Student: The target is the bacillithiol system redox-active protein YtxJ: MKTLTRINTIEQLNDGIALSSEAPLLLFKHSTRCPISAHAYKEVSAYLQDSPADEVNYSIIYVVEDRSVSLEAADRLGVRHESPQVILVKNGTPVWHTSHSQITSSGLSSVLSES

The starting nanobody, numbered sequentially like the target, is: EVQLVESGGGLVQAGGSLRLFCAASGFTFENYWDAWLRQAPGKRREWVADINDRGRTWYADSVKDRFTISRDNAKNTVSLQMNSLKPEDTAIYFCARRPSLRDGMSSGGQPAKTYWGQGTQVTVSS

Co-folded model of the target and the binder:
Amino acid sequence: MKTLTRINTIEQLNDGIALSSEAPLLLFKHSTRCPISAHAYKEVSAYLQDSPADEVNYSIIYVVEDRSVSLEAADRLGVRHESPQVILVKNGTPVWHTSHSQITSSGLSSVLSES
Amino acid sequence: EVQLVESGGGLVQAGGSLRLFCAASGFTFENYWDAWLRQAPGKRREWVADINDRGRTWYADSVKDRFTISRDNAKNTVSLQMNSLKPEDTAIYFCARRPSLRDGMSSGGQPAKTYWGQGTQVTVSS
Repeated sequence: MKTLTRINTIEQLNDGIALSSEAPLLLFKHSTRCPISAHAYKEVSAYLQDSPADEVNYSIIYVVEDRSVSLEAADRLGVRHESPQVILVKNGTPVWHTSHSQITSSGLSSVLSES
Repeated sequence: EVQLVESGGGLVQAGGSLRLFCAASGFTFENYWDAWLRQAPGKRREWVADINDRGRTWYADSVKDRFTISRDNAKNTVSLQMNSLKPEDTAIYFCARRPSLRDGMSSGGQPAKTYWGQGTQVTVSS
């Protein structure tokens, strides 16, 4: 079982991206005001409760409360901002992302079981 | 055929400087995310610096204020200026390039491809 680590400063975001050279970073952009994002949160939570990949850093950005951090992630990684959205970062680079209803626990399991 | 070729590595004494170059060829996209990473013997590959598709830069804390990444689109090169070198900077340095995901690169389960150079050795003696 794993939990999501909140990233709420630009420094924390940059540290997470830098450490992705040691272990992959999964960024989850979540809106507390959106039903589609609430469903995505349930899917991500289900994945994390059922044998998640161990050497991955799981983080959450609240797109309303921490909007400047969310937009900074889009700018730095060159990935169009979506909410909800997951971005997998390895070696400081985004290697996979998906958004909205495509965020599923089975999809996360598939992508993260690969190196 | 896309290719990244690093150059400019070598042996340098601590406190010295080197400038690395990454020559890019065969890329057909408009915008790129580019990076330098390094791998010391027996260690995992470590991110060093990146420059996004809009020209903003970021640096690892261990190299901040000593290293500068830059990109010259006319010469199709990415550079890493390394000043105040320390023995712990000894590593093989790799450049990496990815097309910007803002250009409609796939989402929804297919990975964007990152291209890697073969690396150039930097050795910093004490």

All structures and effects on binding here are computed, not measured.

What does Arg98Lys in the binder do to binding?

Tutor: It weakens predicted binding. Arg98, in CDR3, hydrogen-bonds to the target's Thr93 and rests against Pro94. With lysine, the binder cannot be placed reliably, which suggests that positive charge alone is not enough.

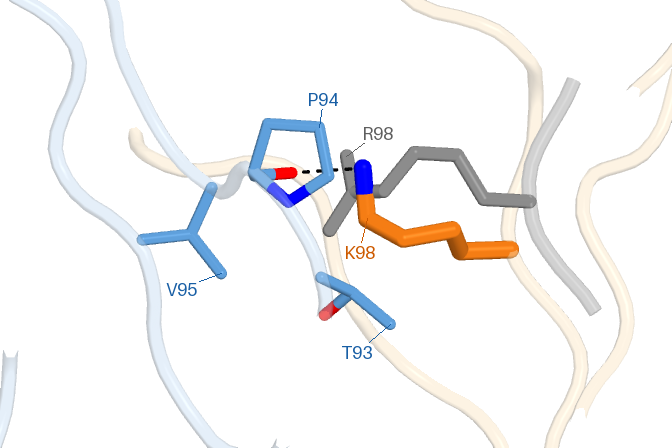
Arg98Lys beside target Thr93, Pro94 and Val95, with the old side chain gray, the new one orange and target residues blue. Here and below, any dashes link polar atoms that lie close in one sampled model; some don't hold up in repeat predictions, and the text doesn't count them.

Student: How does the Asn52Glu, Arg98Lys variant bind compared with the running best, still the start?

Tutor: Far more weakly, by prediction, and its position is uncertain. Asn52 in CDR2 originally hydrogen-bonds to target Asp75. The drop exceeds that for Arg98Lys alone, perhaps because glutamate brings two negative charges together.

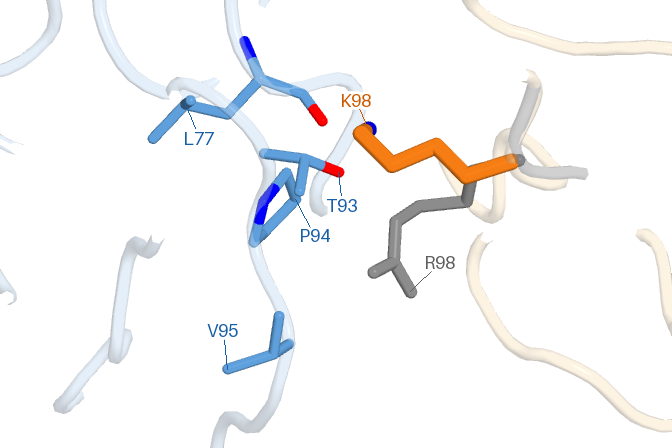
Arg98Lys, overlaid on the earlier pose, near target Leu77, Thr93 and Pro94.

Student: How does Arg98Phe fare?

Tutor: It is predicted to fare worse, with no dependable binding geometry. A ring might cover target Pro94, but it cannot replace arginine's hydrogen bond to Thr93.

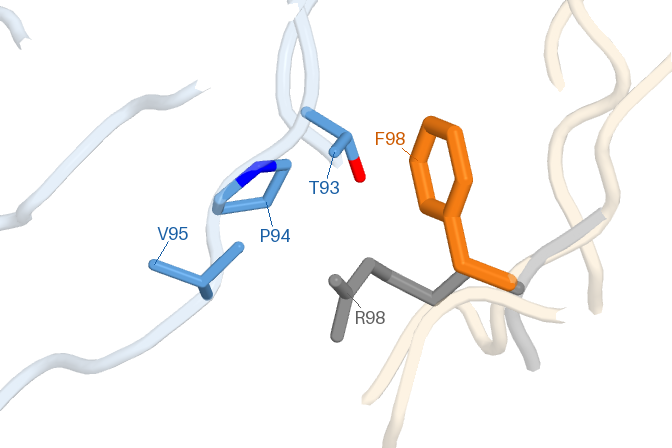
Arg98Phe near target Thr93, Pro94 and Val95.

Student: What do Asp50Ser and Arg56Pro do together?

Tutor: Predicted binding holds steady, and neither mutation is kept. CDR2 loses the salt bridges from Asp50 to target Arg76 and from Arg56 to target Glu72 and Asp75. Elsewhere, binder Trp33, Trp47 and Leu101 gain packing, which may compensate.

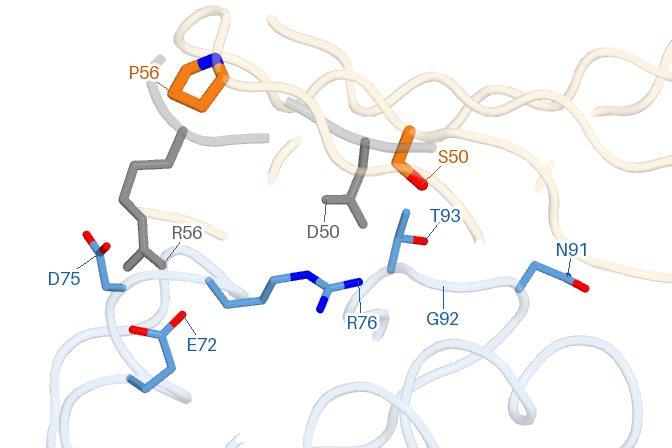
Asp50Ser and Arg56Pro with target Glu72, Asp75 and Arg76.

Student: How does Arg98Thr compare with the running best?

Tutor: It is expected to bind much more weakly, and no trustworthy complex emerges. Threonine can hydrogen-bond, but is probably too short to reach target Thr93 and Pro94 as arginine does.

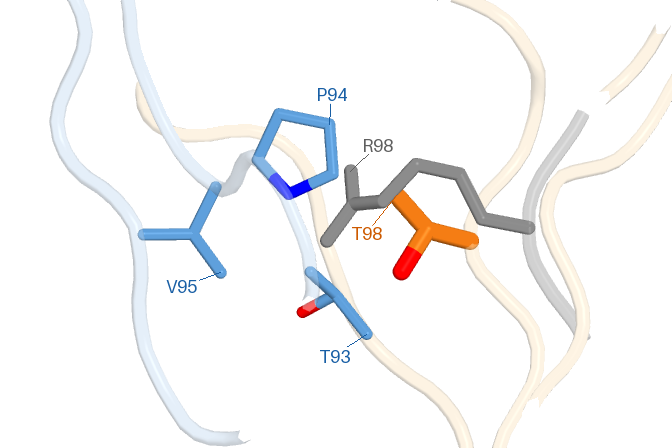
Arg98Thr with target Thr93, Pro94 and Val95.

Student: How does Arg102Gln fare?

Tutor: About equally in the predictions, so arginine stays. In CDR3, Arg102 forms a salt bridge with target Asp75 and hydrogen bonds to the nearby backbone. Glutamine holds no lasting contact, though binder Trp58 now meets Asp75. The arginine's bonds appear dispensable here.

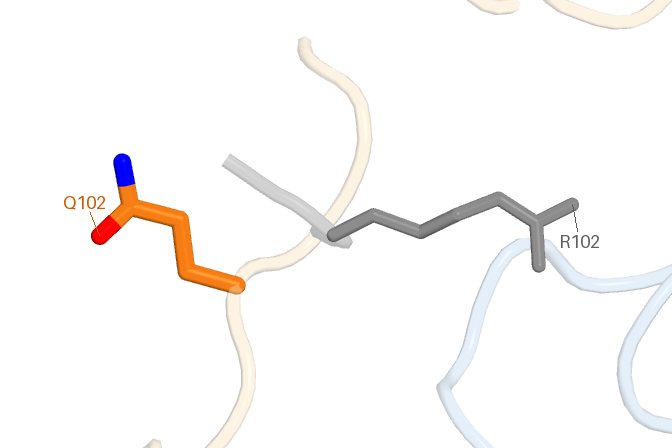
Arg102Gln, with the old binder overlaid on the new pose and no target residue close enough to draw.

Student: What does Arg98Val do to binding?

Tutor: It greatly weakens predicted binding and leaves the placement unresolved. Short, branched and nonpolar, valine presumably lacks both the reach and the hydrogen bonding that suit target Thr93.

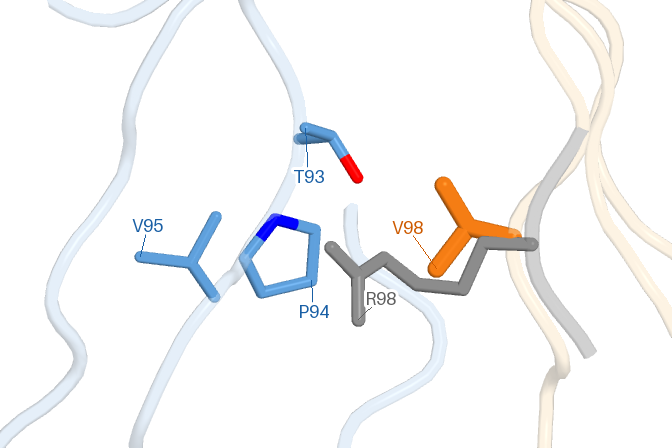
Arg98Val, overlaid on the earlier pose, with target Thr93, Pro94 and Val95.

Student: How does the Arg56Tyr, Gly108Val variant bind compared with the running best?

Tutor: Far more weakly, as modelled, with no reliable arrangement. Tyrosine cannot form Arg56's salt bridges, and valine may crowd CDR3 where Gly108 skims the target strand from Trp96 to Thr98. Their effects cannot be separated.

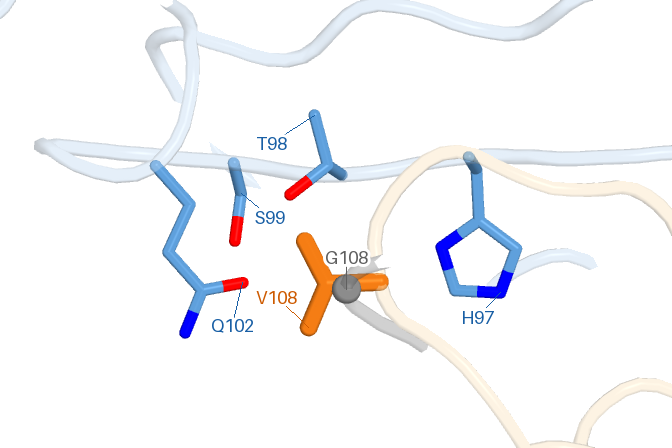
Gly108Val, overlaid on the earlier pose, near target His97, Thr98 and Ser99.

Student: How does Arg54His fare?

Tutor: It is predicted to fare about equally and is not kept. This CDR2 position goes from a salt bridge with target Asp75 to a glancing contact. Other binder arginines already engage Asp75, perhaps making this one redundant.

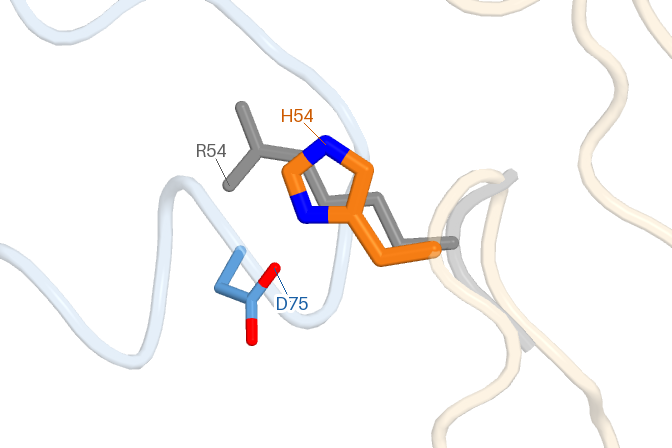
Arg54His beside target Asp75.

Student: What do Asn52Trp and Arg98Leu do to binding?

Tutor: They sharply weaken predicted binding, and the binder finds no convincing position. Tryptophan may be too bulky where Asn52 meets target Asp75, while leucine's side chain cannot hydrogen-bond to target Thr93. This step does not show which mutation costs more.

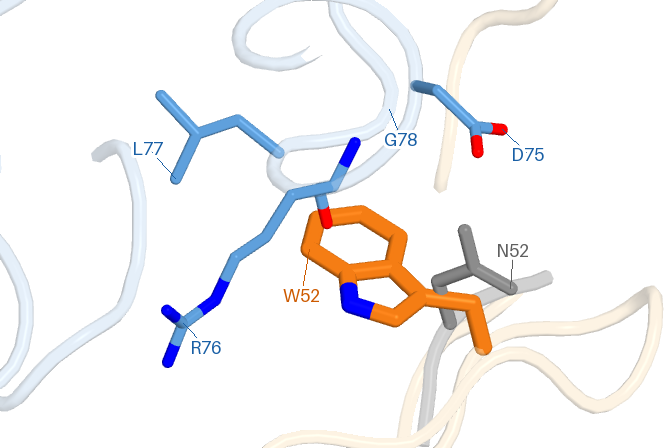
Asn52Trp, overlaid on the earlier pose, near target Asp75, Arg76, Leu77 and Gly78.

Student: How does Ala112Ile compare with the running best?

Tutor: It is predicted to bind far more tightly and becomes the running best. Ala112 in CDR3 offers only a backbone hydrogen bond to target Val95. Isoleucine keeps it and lies against Pro94, Val95, Trp96 and His97, plausibly burying more of this largely nonpolar strand. Binder Leu101 and Ser106 also gain hydrogen bonds to target Arg80 and His97, respectively, while binder Arg45 loses one to target Ser21.

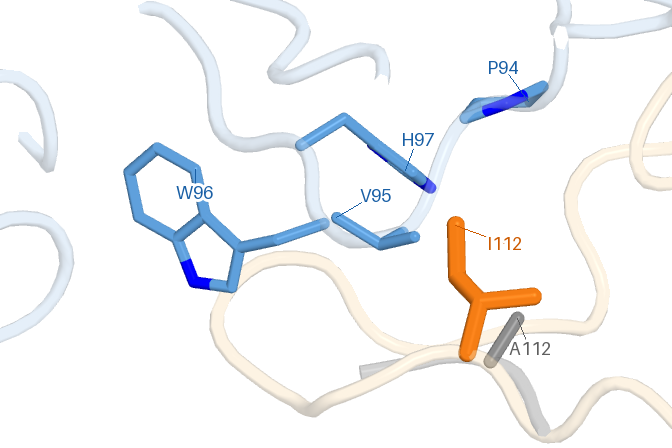
Ala112Ile beside target Pro94, Val95, Trp96 and His97.

Student: With Ile112 in place, how does adding Pro99Arg and Met105Ser fare?

Tutor: Better, by prediction, and both mutations carry forward. Neither CDR3 position touches the target consistently before or after, so direct contacts do not explain the gain. An altered loop shape is possible. Meanwhile, binder Trp33 shifts from target Gly92 and Thr93 to Arg76, Leu77 and Gly78.

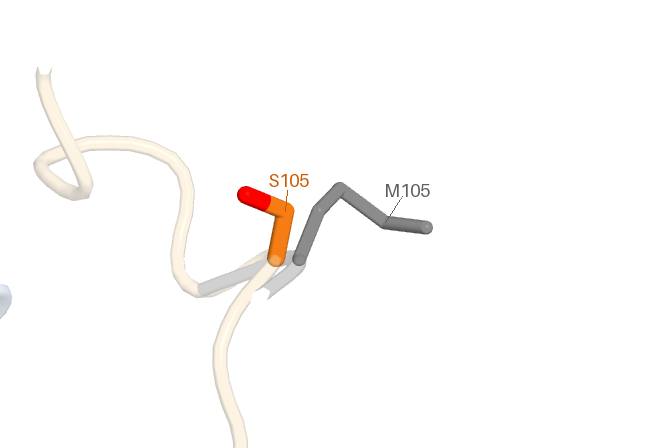
Met105Ser, with no target residue near enough to draw.

Student: What do Leu101Lys and Gly109Phe do to binding?

Tutor: They greatly weaken modelled binding. Both sit in CDR3. Lysine preserves Leu101's backbone hydrogen bonds to target Gly78 and Arg80. Phenylalanine rests on target Trp96, but Gly109's backbone bond to target His97 disappears. The loop may need glycine's flexibility to pair with that strand, though lysine could share the blame.

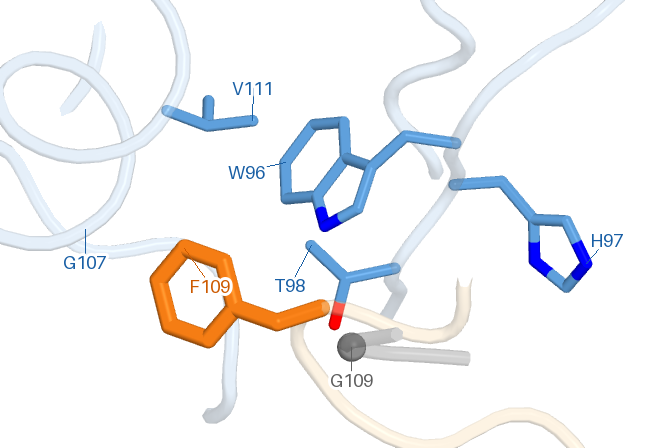
Gly109Phe near target Trp96, His97 and Thr98.

Student: How does the Trp33Val, Gly104Val variant compare with the running best?

Tutor: It is expected to bind about as well, and is not kept. In CDR1, valine only grazes target Arg76 and Gly78, where tryptophan sits closely. Position 104 in CDR3 merely brushes target Arg80 either way. Binder Trp47 picks up contact with Arg76, which may offset losing the large ring.

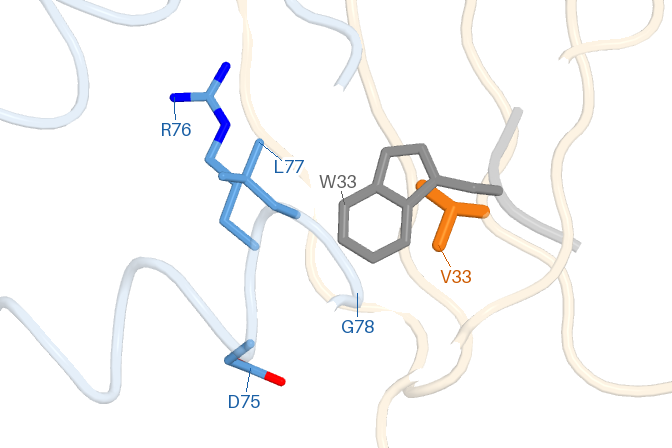
Trp33Val beside target Arg76, Leu77 and Gly78.

Student: How do Glu30Ser and Trp58Tyr fare together?

Tutor: They fare better in the predictions and join the running best. In CDR2, tyrosine keeps tryptophan's contact with target Arg76 and adds a hydrogen bond to Glu72, a natural partner for its hydroxyl. Position 30 in CDR1 has no persistent contact in either form. Tyrosine offers the more visible explanation, but this step does not isolate it.

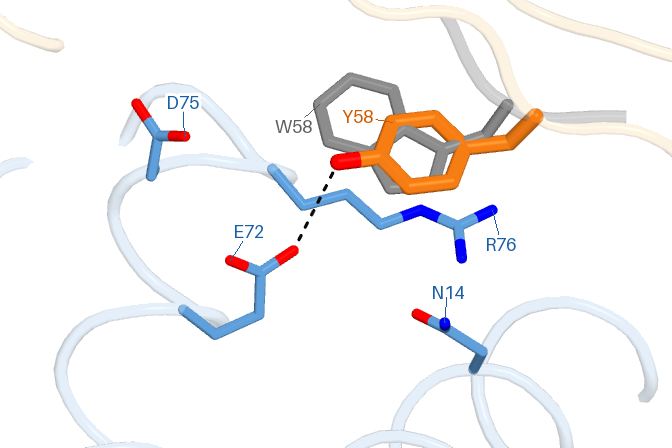
Trp58Tyr with target Glu72, Asp75 and Arg76.

Student: What do Arg56Tyr and Leu101Trp do to binding?

Tutor: They weaken computed binding by a wide margin. Tyrosine leans on target Asp75 but gives up the salt bridges to it and Glu72. Tryptophan retains the backbone bond to target Gly78, yet loses the one to Arg80 and the contact with Val79. Lost charge pairing and excess bulk could both contribute.

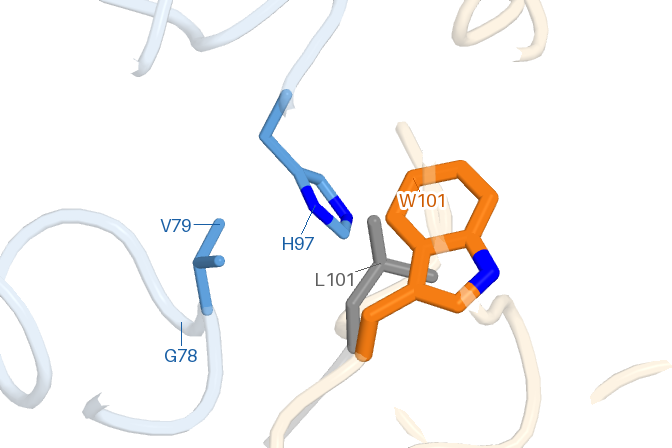
Leu101Trp near target Gly78, Val79 and His97.

Student: How does the Arg56Lys, Gly108Pro variant bind compared with the running best?

Tutor: More weakly, as predicted. Lysine keeps both salt bridges and proline settles against target His97, but binder Leu101 loses its backbone bond to target Arg80. Proline's rigidity may distort CDR3, although the contacts do not establish which mutation is responsible.

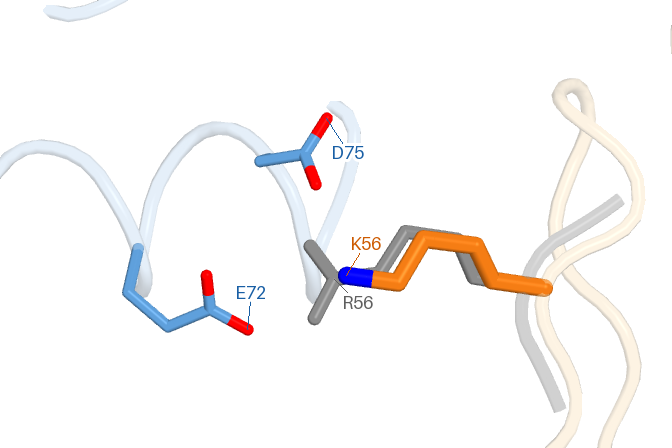
Arg56Lys beside target Glu72 and Asp75.

Student: How does Ser100Arg fare?

Tutor: Much worse, according to the predictions. In CDR3, serine only skims target Gly78, whereas arginine presses against it. Neighbouring Leu101 loses contact with target Val79, and binder Arg102 loses its packing and a hydrogen bond with target Asp75. The larger side chain probably displaces the loop.

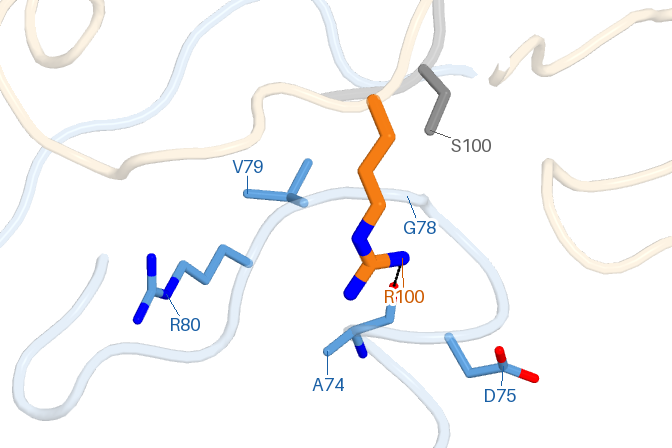
Ser100Arg near target Asp75, Gly78, Val79 and Arg80.

Student: Which design is best overall?

Tutor: The one combining Glu30Ser, Trp58Tyr, Pro99Arg, Met105Ser and Ala112Ile. It is predicted to bind far better than the start, with a confidently modelled interface. Its sequence is: EVQLVESGGGLVQAGGSLRLFCAASGFTFSNYWDAWLRQAPGKRREWVADINDRGRTYYADSVKDRFTISRDNAKNTVSLQMNSLKPEDTAIYFCARRRSLRDGSSSGGQPIKTYWGQGTQVTVSS

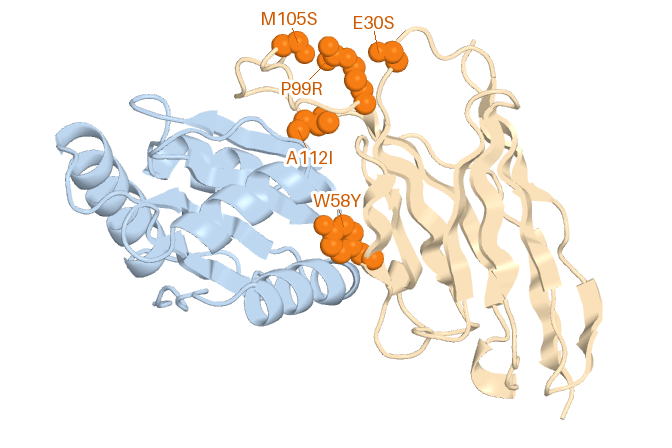
The whole final complex, with the target pale blue, the binder pale orange and side chains that differ from the start as orange spheres.

Student: What does this target want from a binder?

Tutor: Along the target strand from Thr93 to His97, the predictions favor arginine at binder position 98, where every variant with a replacement does worse, and nonpolar isoleucine at 112, the clearest single gain. Glycines at 108 and 109 seem to suit this strand too, though that evidence comes from paired mutations.

At the target helix carrying Glu72, Asp75 and Arg76, they favor designs with a small polar Asn52, a hydrogen-bonding aromatic Tyr58 and positive charge nearby. Individual salt bridges look negotiable, since some variants lacking binder Arg54, Arg56 or Arg102 hold steady. At the adjoining target loop, Gly78 to Arg80, they favor a small Ser100 beside Leu101 and its backbone hydrogen bonds.

They argue against replacing Arg98 or putting arginine at 100. Less certainly, because the mutations come in pairs, they also disfavor acidic or bulky residues at 52, tyrosine at 56, lysine or tryptophan at 101, and larger residues at 108 and 109.